# A minibinder against a Bacillota methyltransferase

The target was a methyltransferase from Bacillota.

Target sequence: MRCLTEEEKKRLYHDIYLSLNKKGVFINADQVLGSTPFIEFLYTRDWKNKVETSGLYKEEISSAYERAKLDKMALLDDQISWLKDIGFLDVDCVYKYFNFVVLFGRK

Starting binder sequence: MSKEKILKLILLVIFMAISNPFIDEIIVIVNFDDDDDKFDIKDARIFIRDDKGDDFFYILESFKVTKDDDDVITFDIKLKPL

Computed backbone of the complex, before any changes:
Amino acid sequence: MRCLTEEEKKRLYHDIYLSLNKKGVFINADQVLGSTPFIEFLYTRDWKNKVETSGLYKEEISSAYERAKLDKMALLDDQISWLKDIGFLDVDCVYKYFNFVVLFGRK
Amino acid sequence: MSKEKILKLILLVIFMAISNPFIDEIIVIVNFDDDDDKFDIKDARIFIRDDKGDDFFYILESFKVTKDDDDVITFDIKLKPL
């Protein structure tokens, strides 16, 4: 399975929207880019610290860095806009811890 | 009624995200019947992508939160693969 691009994420969310019944609920936990270069630096340093203090072996840490290069993250504001443009109602970020977010929407 | 169930699903997603630090994305969807009050959380469909790019699909079979006499809170979550 490959990492999704922004366009593939939008398409996935739009397909989910189409599959939902009226008032169907969509809840998404994802990781987002920092909104500024300074904030993105903080997110990147925090993630590296968690990986390096996780108790993983050196090879496992190196693998995590290589996988992170493949990740296709988007800005929080962009993801909220995608969900609104698709047609979801009551779109909001209902939980945020650094780059980890939970988004809500319903049809 | 459905607000309490929606809040419970949001809590579930947060819990799954914090308890497994190598998850890349979780998507939970619920389709309601024609009546909002007839929704059952066991109808939730759960998609998980891990940090290796692997996809996993589940049905939420049960989600139970209990509090015993010692104020111990237990989360019992059962996911059934699709």
């Amino acid at each position: 399975m490959r990492c999704l691009t922004e366009e593939e994420k939008k398409r996935l969310y739009h397909d989910i929207y189409l599959s939902l019944n009226k008032k169907g609920v969509f809840i998404n936990a994802d990781q987002v880019l920092g909104s500024t270069p300074f904030i993105e630096f903080l997110y990147t340093r925090d993630w590296k610290n968690k990986v390096e203090t996780s108790g993983l072996y050196k090879e496992e840490i190196s693998s995590a860095y290589e996988r992170a290069k493949l990740d296709k993250m988007a800005l929080l504001d962009d993801q909220i806009s995608w969900l609104k443009d698709i047609g979801f109602l009551d779109v909001d970020c209902v939980y945020k811890y650094f780059n980890f977010v939970v988004l809500f929407g319903r049809k | 009624m459905s607000k309490e169930k929606i809040l419970k699903l949001i809590l579930l997603v947060i819990f799954m995200a914090i308890s497994n630090p190598f998850i890349d994305e979780i998507i939970v969807i619920v389709n309601f019947d024609d009546d909002d009050d007839k929704f059952d959380i066991k109808d939730a469909r759960i998609f998980i992508r891990d940090d290796k790019g692997d996809d996993f699909f589940y049905i939420l079979e049960s989600f139970k939160v209990t509090k015993d006499d010692d104020d111990v809170i237990t989360f019992d979550i059962k996911l059934k693969p699709l």

All structures and binding effects described here were predicted by computation, and none was measured.

## The first strand and the loops

In the presence of the binder swap p.Ile27Met, predicted binding appeared unaffected, so the starting sequence remained the working design. On the binder's first strand, Ile27 had rested against target Ile16 and Phe26. Methionine kept Phe26 and reached target Leu12, while binder Ile29 picked up target Ile16 and Leu20, suggesting that this nonpolar patch could be covered in more than one way.

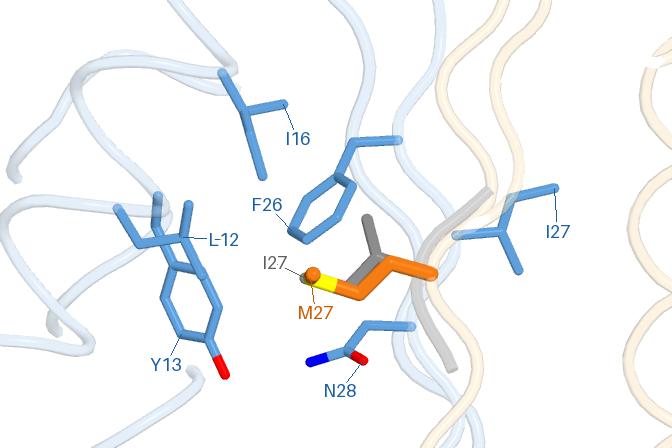
The p.Ile27Met swap, with the old side chain in gray, the new one in orange and target residues, including Leu12, Ile16 and Phe26, in blue. In every panel, a dashed line is a polar contact in that particular model; the text goes by what most predictions agree on, which may be fewer bonds.

The binder bearing p.Glu25His was predicted to perform like the working design. Histidine preserved this strand position's hydrogen bonds to target Tyr13 and Asn28. It also removed a negative charge close to target Asp30, with no evident benefit.

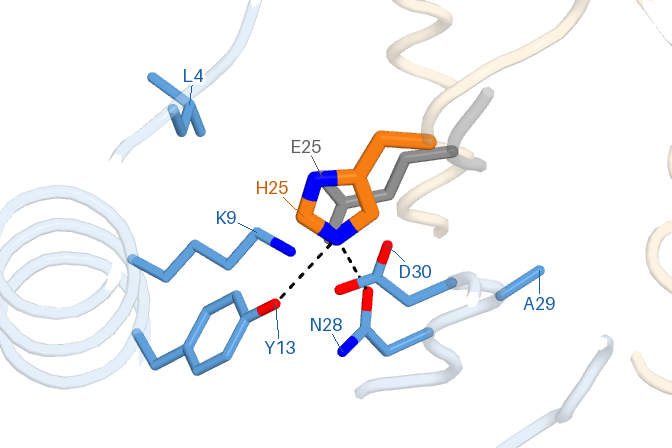
The p.Glu25His swap beside target Tyr13, Asn28 and Asp30.

Applied to this binder, p.Asp51Ser yielded equivalent computed binding. The loop residue gave up its salt bridge with target Arg67 but kept its backbone hydrogen bond there, so the charge pair seemed dispensable.

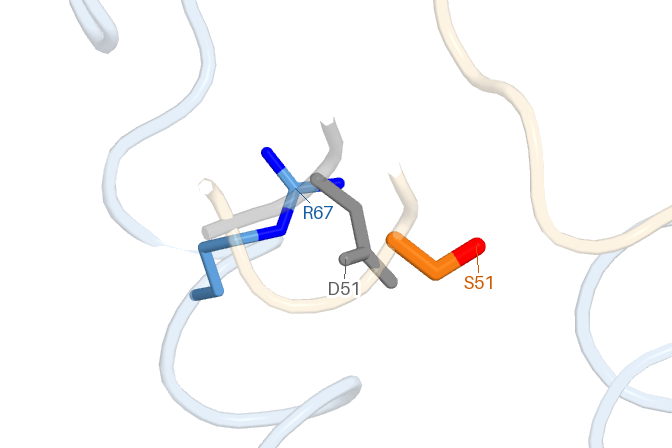
The p.Asp51Ser swap with target Arg67.

With p.Val30Ala, the binder was predicted to hold the target more firmly, and this variant became the working design. Both residues made a main-chain hydrogen bond with target Val25 at the end of the first strand. Elsewhere, binder Asn31 left target Leu20, and binder Arg49 left target Leu4. These contacts did not explain the gain.

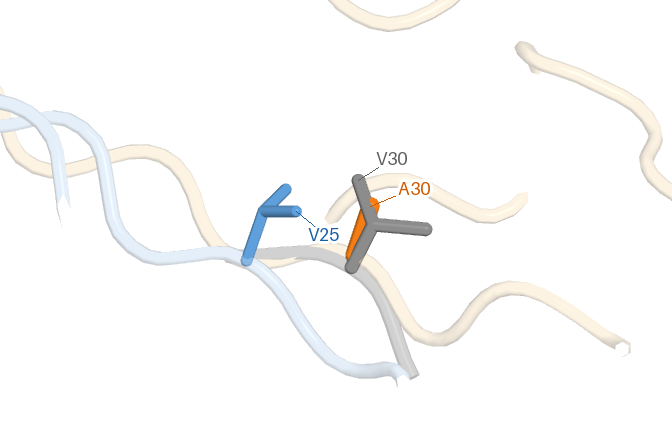
The p.Val30Ala swap with target Val25.

Per the model, binding after p.Phe32Lys moved neither up nor down. In the loop following the strand, phenylalanine had leaned on target Val25, whereas lysine found no lasting partner. The aromatic contact apparently brought little net benefit.

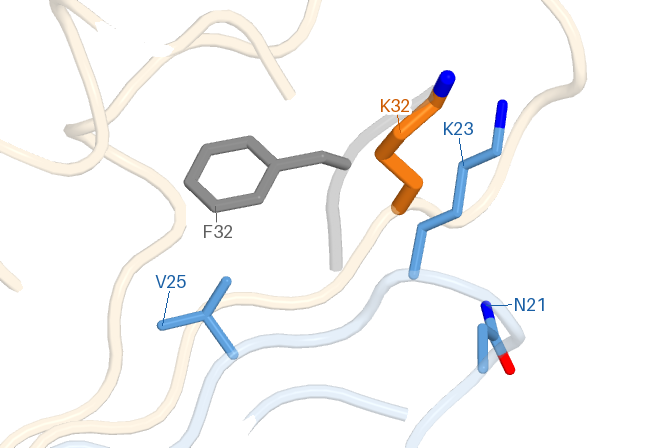
The p.Phe32Lys swap near target Asn21, Lys23 and Val25.

## The first helix and the loop near target Arg67

What p.Ile10His did to predicted binding was weaken it, and the swap was dropped. From the binder's first helix, Ile10 had nestled against target Ile27, Val94 and Phe104. Histidine touched the same residues, but its flat, polar ring probably suited this hydrophobic surface less well than a branched hydrocarbon. Binder Ile26 also lost its packing against target Ala29.

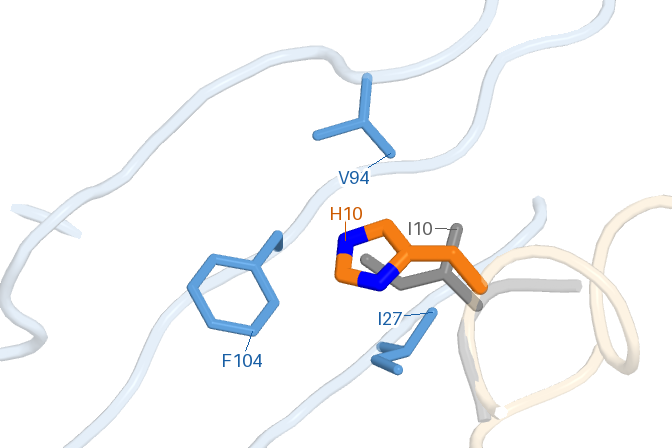
The p.Ile10His swap among target Ile27, Val94 and Phe104.

In the presence of p.Lys52Ile, modelled binding appeared unchanged. The loop lysine had no stable target contact in the working design, while isoleucine lay against target Arg67. An added contact was thus no guarantee of a gain.

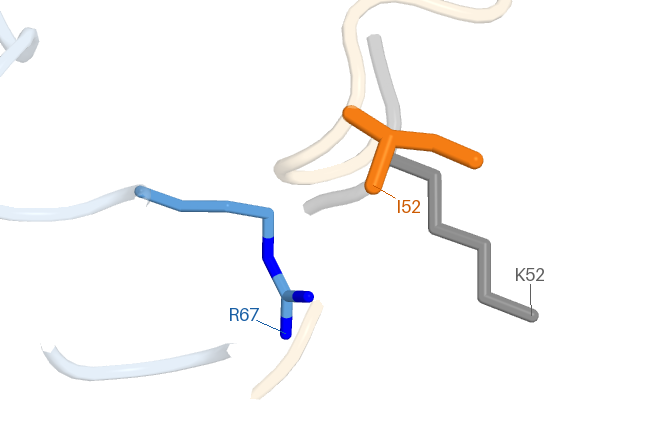
The p.Lys52Ile swap with target Arg67.

The variant bearing p.Leu9Phe underperformed the working design in the prediction. On the first helix, leucine had grazed target Val25 and Ile27, and phenylalanine brushed only the latter. Binder Ile26 no longer rested on target Ala29. The bulkier ring may have disturbed the fit, although such faint contacts left the cause uncertain.

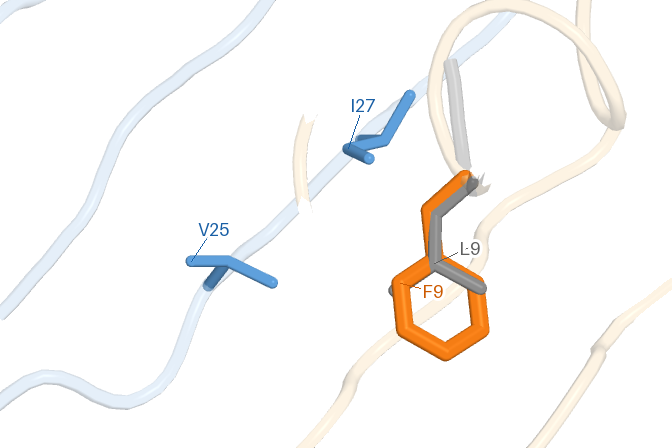
The p.Leu9Phe swap near target Val25 and Ile27.

## Side chains facing the target's strands

The swap p.Ile27Glu yielded a far looser binder in the model. Isoleucine had contacted target Ile16, Phe26 and Asn28, of which glutamate kept only Phe26. Binder Glu25 lost its hydrogen bonds to target Tyr13 and Asn28, and binder Ile10 parted from target Ile27. The likely cost was placing a carboxylate, which favors water, against a nonpolar patch.

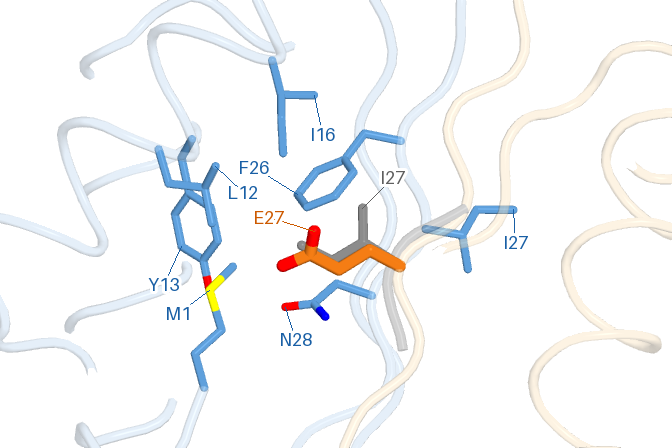
The p.Ile27Glu swap beside target Ile16, Phe26 and Asn28.

With p.Val13Ala, the binder was expected to hold the target just as firmly. The helix valine had fitted against target Ile27, Ala29 and Val102, which alanine scarcely reached. Close packing at this position therefore seemed optional.

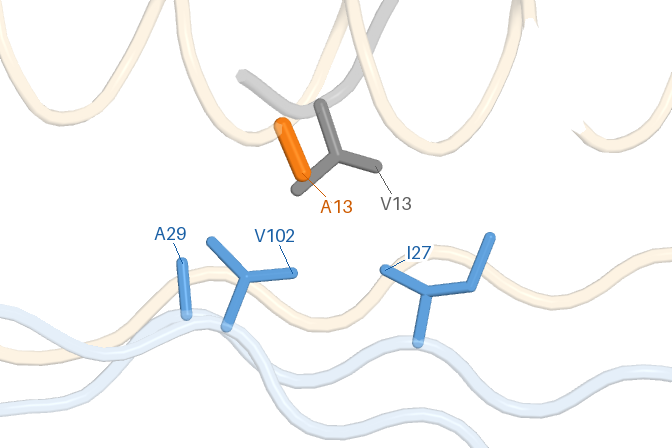
The p.Val13Ala swap with target Ile27, Ala29 and Val102.

Per the model, binding after p.Ile27Phe stayed level with the working design. The ring kept isoleucine's contacts with target Ile16, Phe26 and Asn28 and added target Met1. Binder Glu25 traded its hydrogen bonds with target Tyr13 and Asn28 for the backbone of that methionine, and binder Asp24 formed a salt bridge with target Arg2. Nonpolar character seemed to matter more here than exact size.

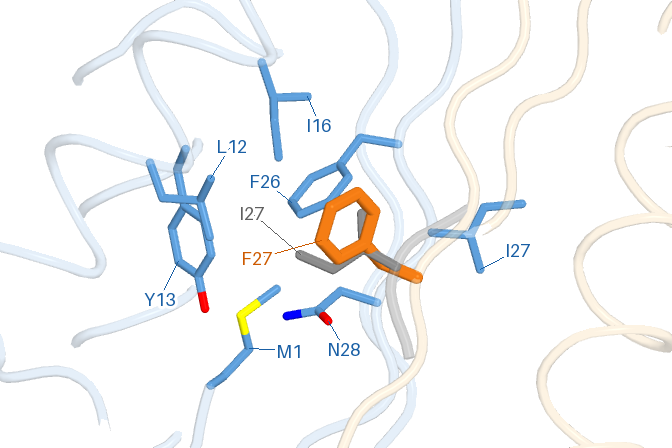
The p.Ile27Phe swap among target Met1, Ile16, Phe26 and Asn28.

## Loops at the rim

What p.Lys52Gly did to computed binding was leave it as it was. Neither lysine nor glycine engaged the target consistently, which suggested that this side chain contributed little.

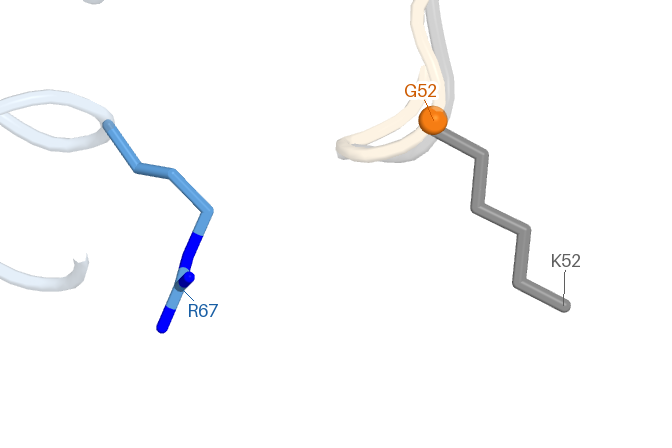
The p.Lys52Gly swap with target Arg67.

In the presence of p.Phe22Tyr, predicted binding appeared unaffected. The loop phenylalanine had only skimmed target Leu56, and tyrosine, with its added hydroxyl, made no persistent contact. There was probably little to lose.

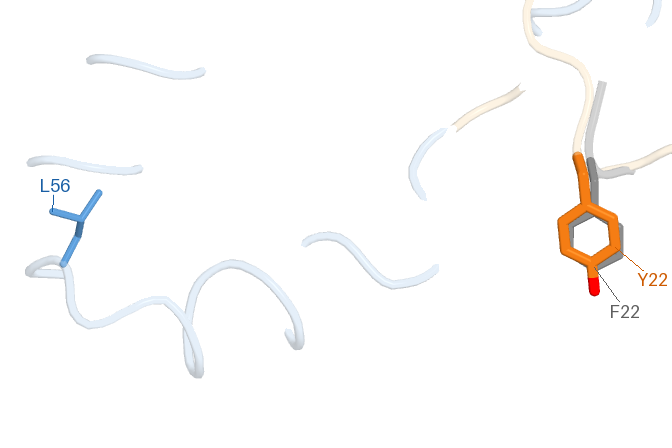
The p.Phe22Tyr swap with target Leu56.

The binder bearing p.Phe32Ala was predicted to outperform the working design, and the swap was carried forward alongside p.Val30Ala. Alanine sat against target Lys23 instead of Val25, which binder Met1 now touched. At the far end of the first strand, binder Asp24 gained a hydrogen bond to target Tyr65 and a salt bridge with target Lys69. Since lysine at binder position 32 had brought no gain, removing the ring seemed insufficient by itself; a small side chain may have let the binder settle differently.

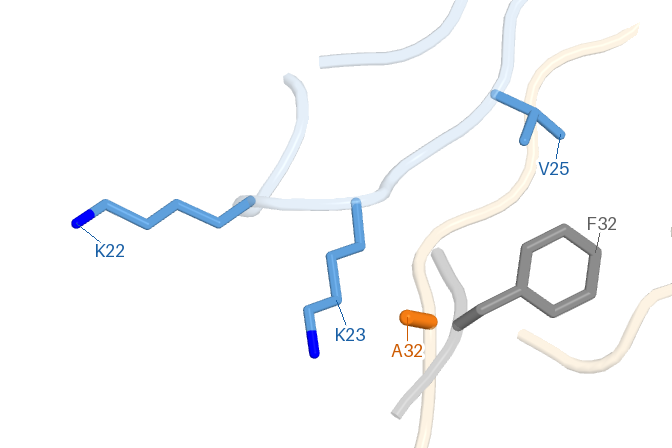
The p.Phe32Ala swap near target Lys22, Lys23 and Val25.

## The helix face, the binder's strands and an adjoining loop

Applied to the new working design, p.Ile10Thr yielded looser predicted binding. Threonine only grazed target Ile27, Val94 and Phe104, where isoleucine had packed closely, and binder Asp24 lost its links to target Tyr65 and Lys69. New contacts from binder Ile14 and Ile18 did not compensate. As with histidine, a more polar residue appeared ill suited to this site.

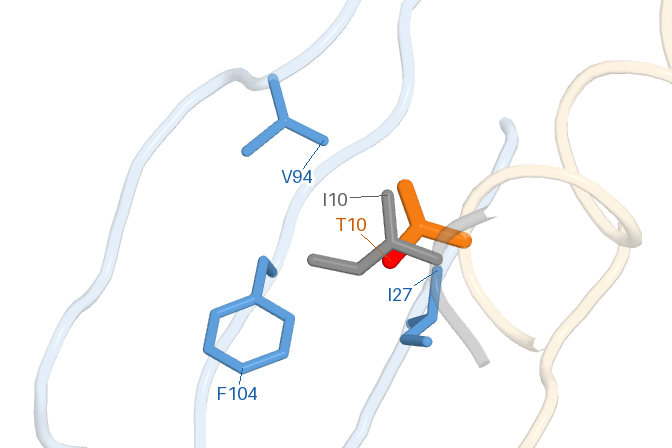
The p.Ile10Thr swap among target Ile27, Val94 and Phe104.

With p.Val72Glu, the modelled binder held the target about as firmly as before. This position on its fourth strand had no regular target contact with either residue, which probably explained why a charge was tolerated.

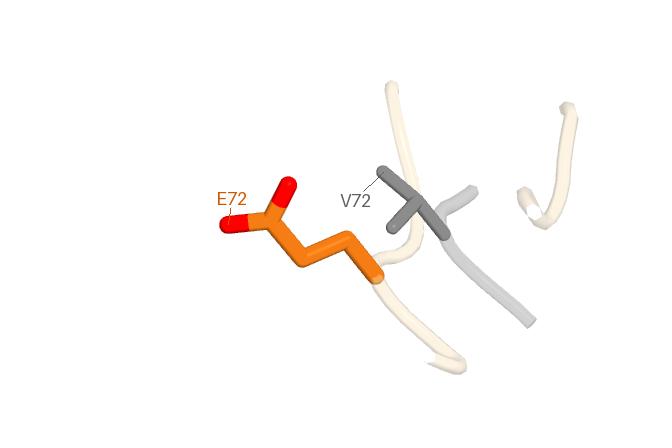
The p.Val72Glu swap, with no target residue near enough to be drawn.

Per the model, binding after p.Asp50Ile moved sharply downward. On the binder's second strand, aspartate had merely brushed target Tyr65, and isoleucine had no stable partner, so direct contacts did not account for so large a loss. Binder Asp24, however, lost its bonds to target Tyr65 and Lys69, and binder Ile10 left target Ile27, while other contacts formed elsewhere. The aspartate may have helped indirectly, by supporting the binder's local shape.

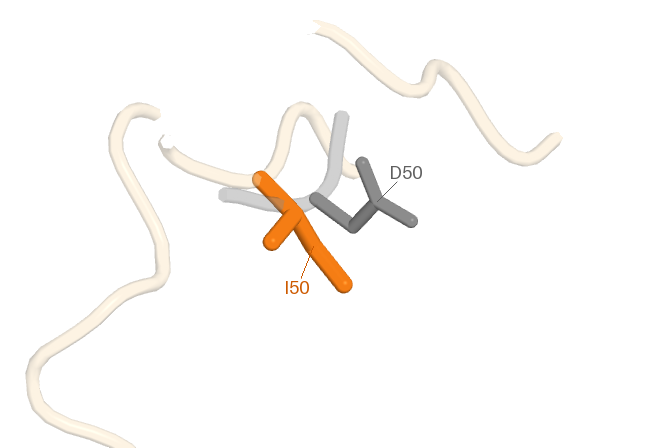
The p.Asp50Ile swap, with no target residue within drawing range.

What p.Ile27Pro did to predicted binding was weaken it greatly. The position lost its contacts with target Ile16, Phe26 and Asn28, and the binder shifted on the target. Binder Ile10 left target Phe104, and binder Asp24 left target Tyr65 and Lys69. Proline restricts the backbone and lacks an amide hydrogen, so it probably distorted the strand that paired with the target.

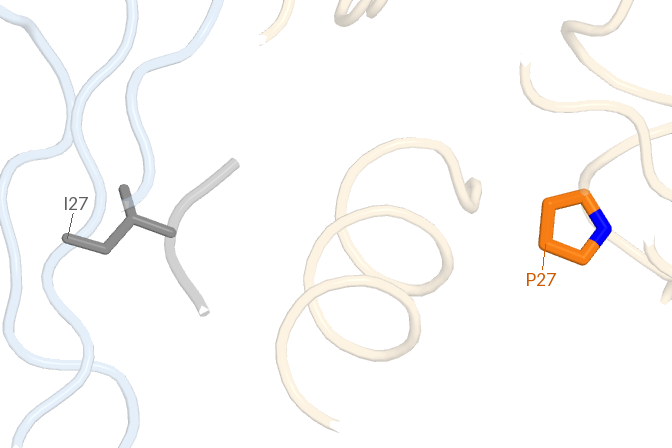
The p.Ile27Pro swap, with the old binder laid onto the new pose and no target residue close enough to show.

In the presence of p.Lys52Glu, computed binding appeared unaltered. Both residues made only glancing contact with target Tyr65, and the tolerance of a reversed charge agreed with the earlier variants at this loop position.

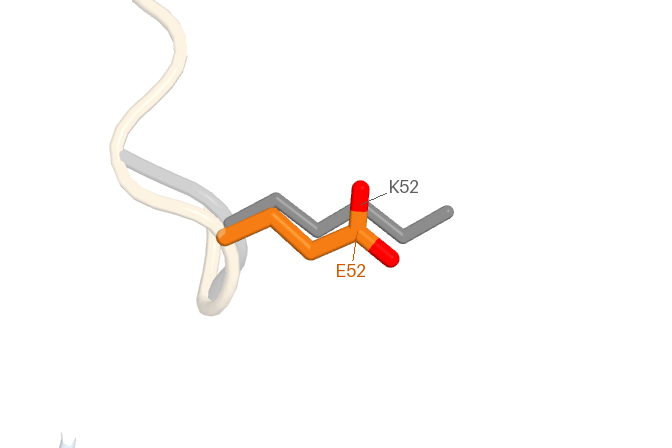
The p.Lys52Glu swap, with no target residue near enough to be drawn.

## The interface as a whole

The best design overall carried p.Val30Ala/p.Phe32Ala and was predicted to bind far better than the starting binder, with a confidently modelled interface.

Final binder sequence: MSKEKILKLILLVIFMAISNPFIDEIIVIANADDDDDKFDIKDARIFIRDDKGDDFFYILESFKVTKDDDDVITFDIKLKPL

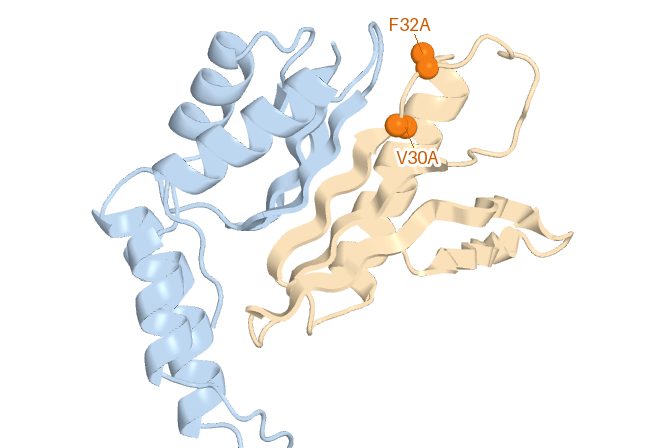
The final complex, with the target in pale blue, the binder in pale orange and the side chains changed by p.Val30Ala/p.Phe32Ala as orange spheres.

The predictions favored a binder that paired a strand with the target and covered the hydrophobic surfaces alongside it. Binder Ile26, Val28 and Ala30 made main-chain hydrogen bonds with target Ala29, Ile27 and Val25, respectively. Binder position 27 called for a nonpolar side chain against target Phe26, with isoleucine, methionine and phenylalanine serving about equally. On the helix, binder position 10 favored isoleucine against target Ile27, Val94 and Phe104, with binder Ile6, Val13 and Ile14 extending the nonpolar face.

The predictions also favored alanine at binder positions 30 and 32, aspartate at 50, and possibly an arrangement that brought binder Asp24 to target Tyr65 and Lys69. Binder positions 13, 22, 25, 51, 52 and 72 tolerated the swaps tried. The binder changes they disfavored were polar residues at 10, phenylalanine at 9 and, most strongly, isoleucine at 50 and glutamate or proline at 27.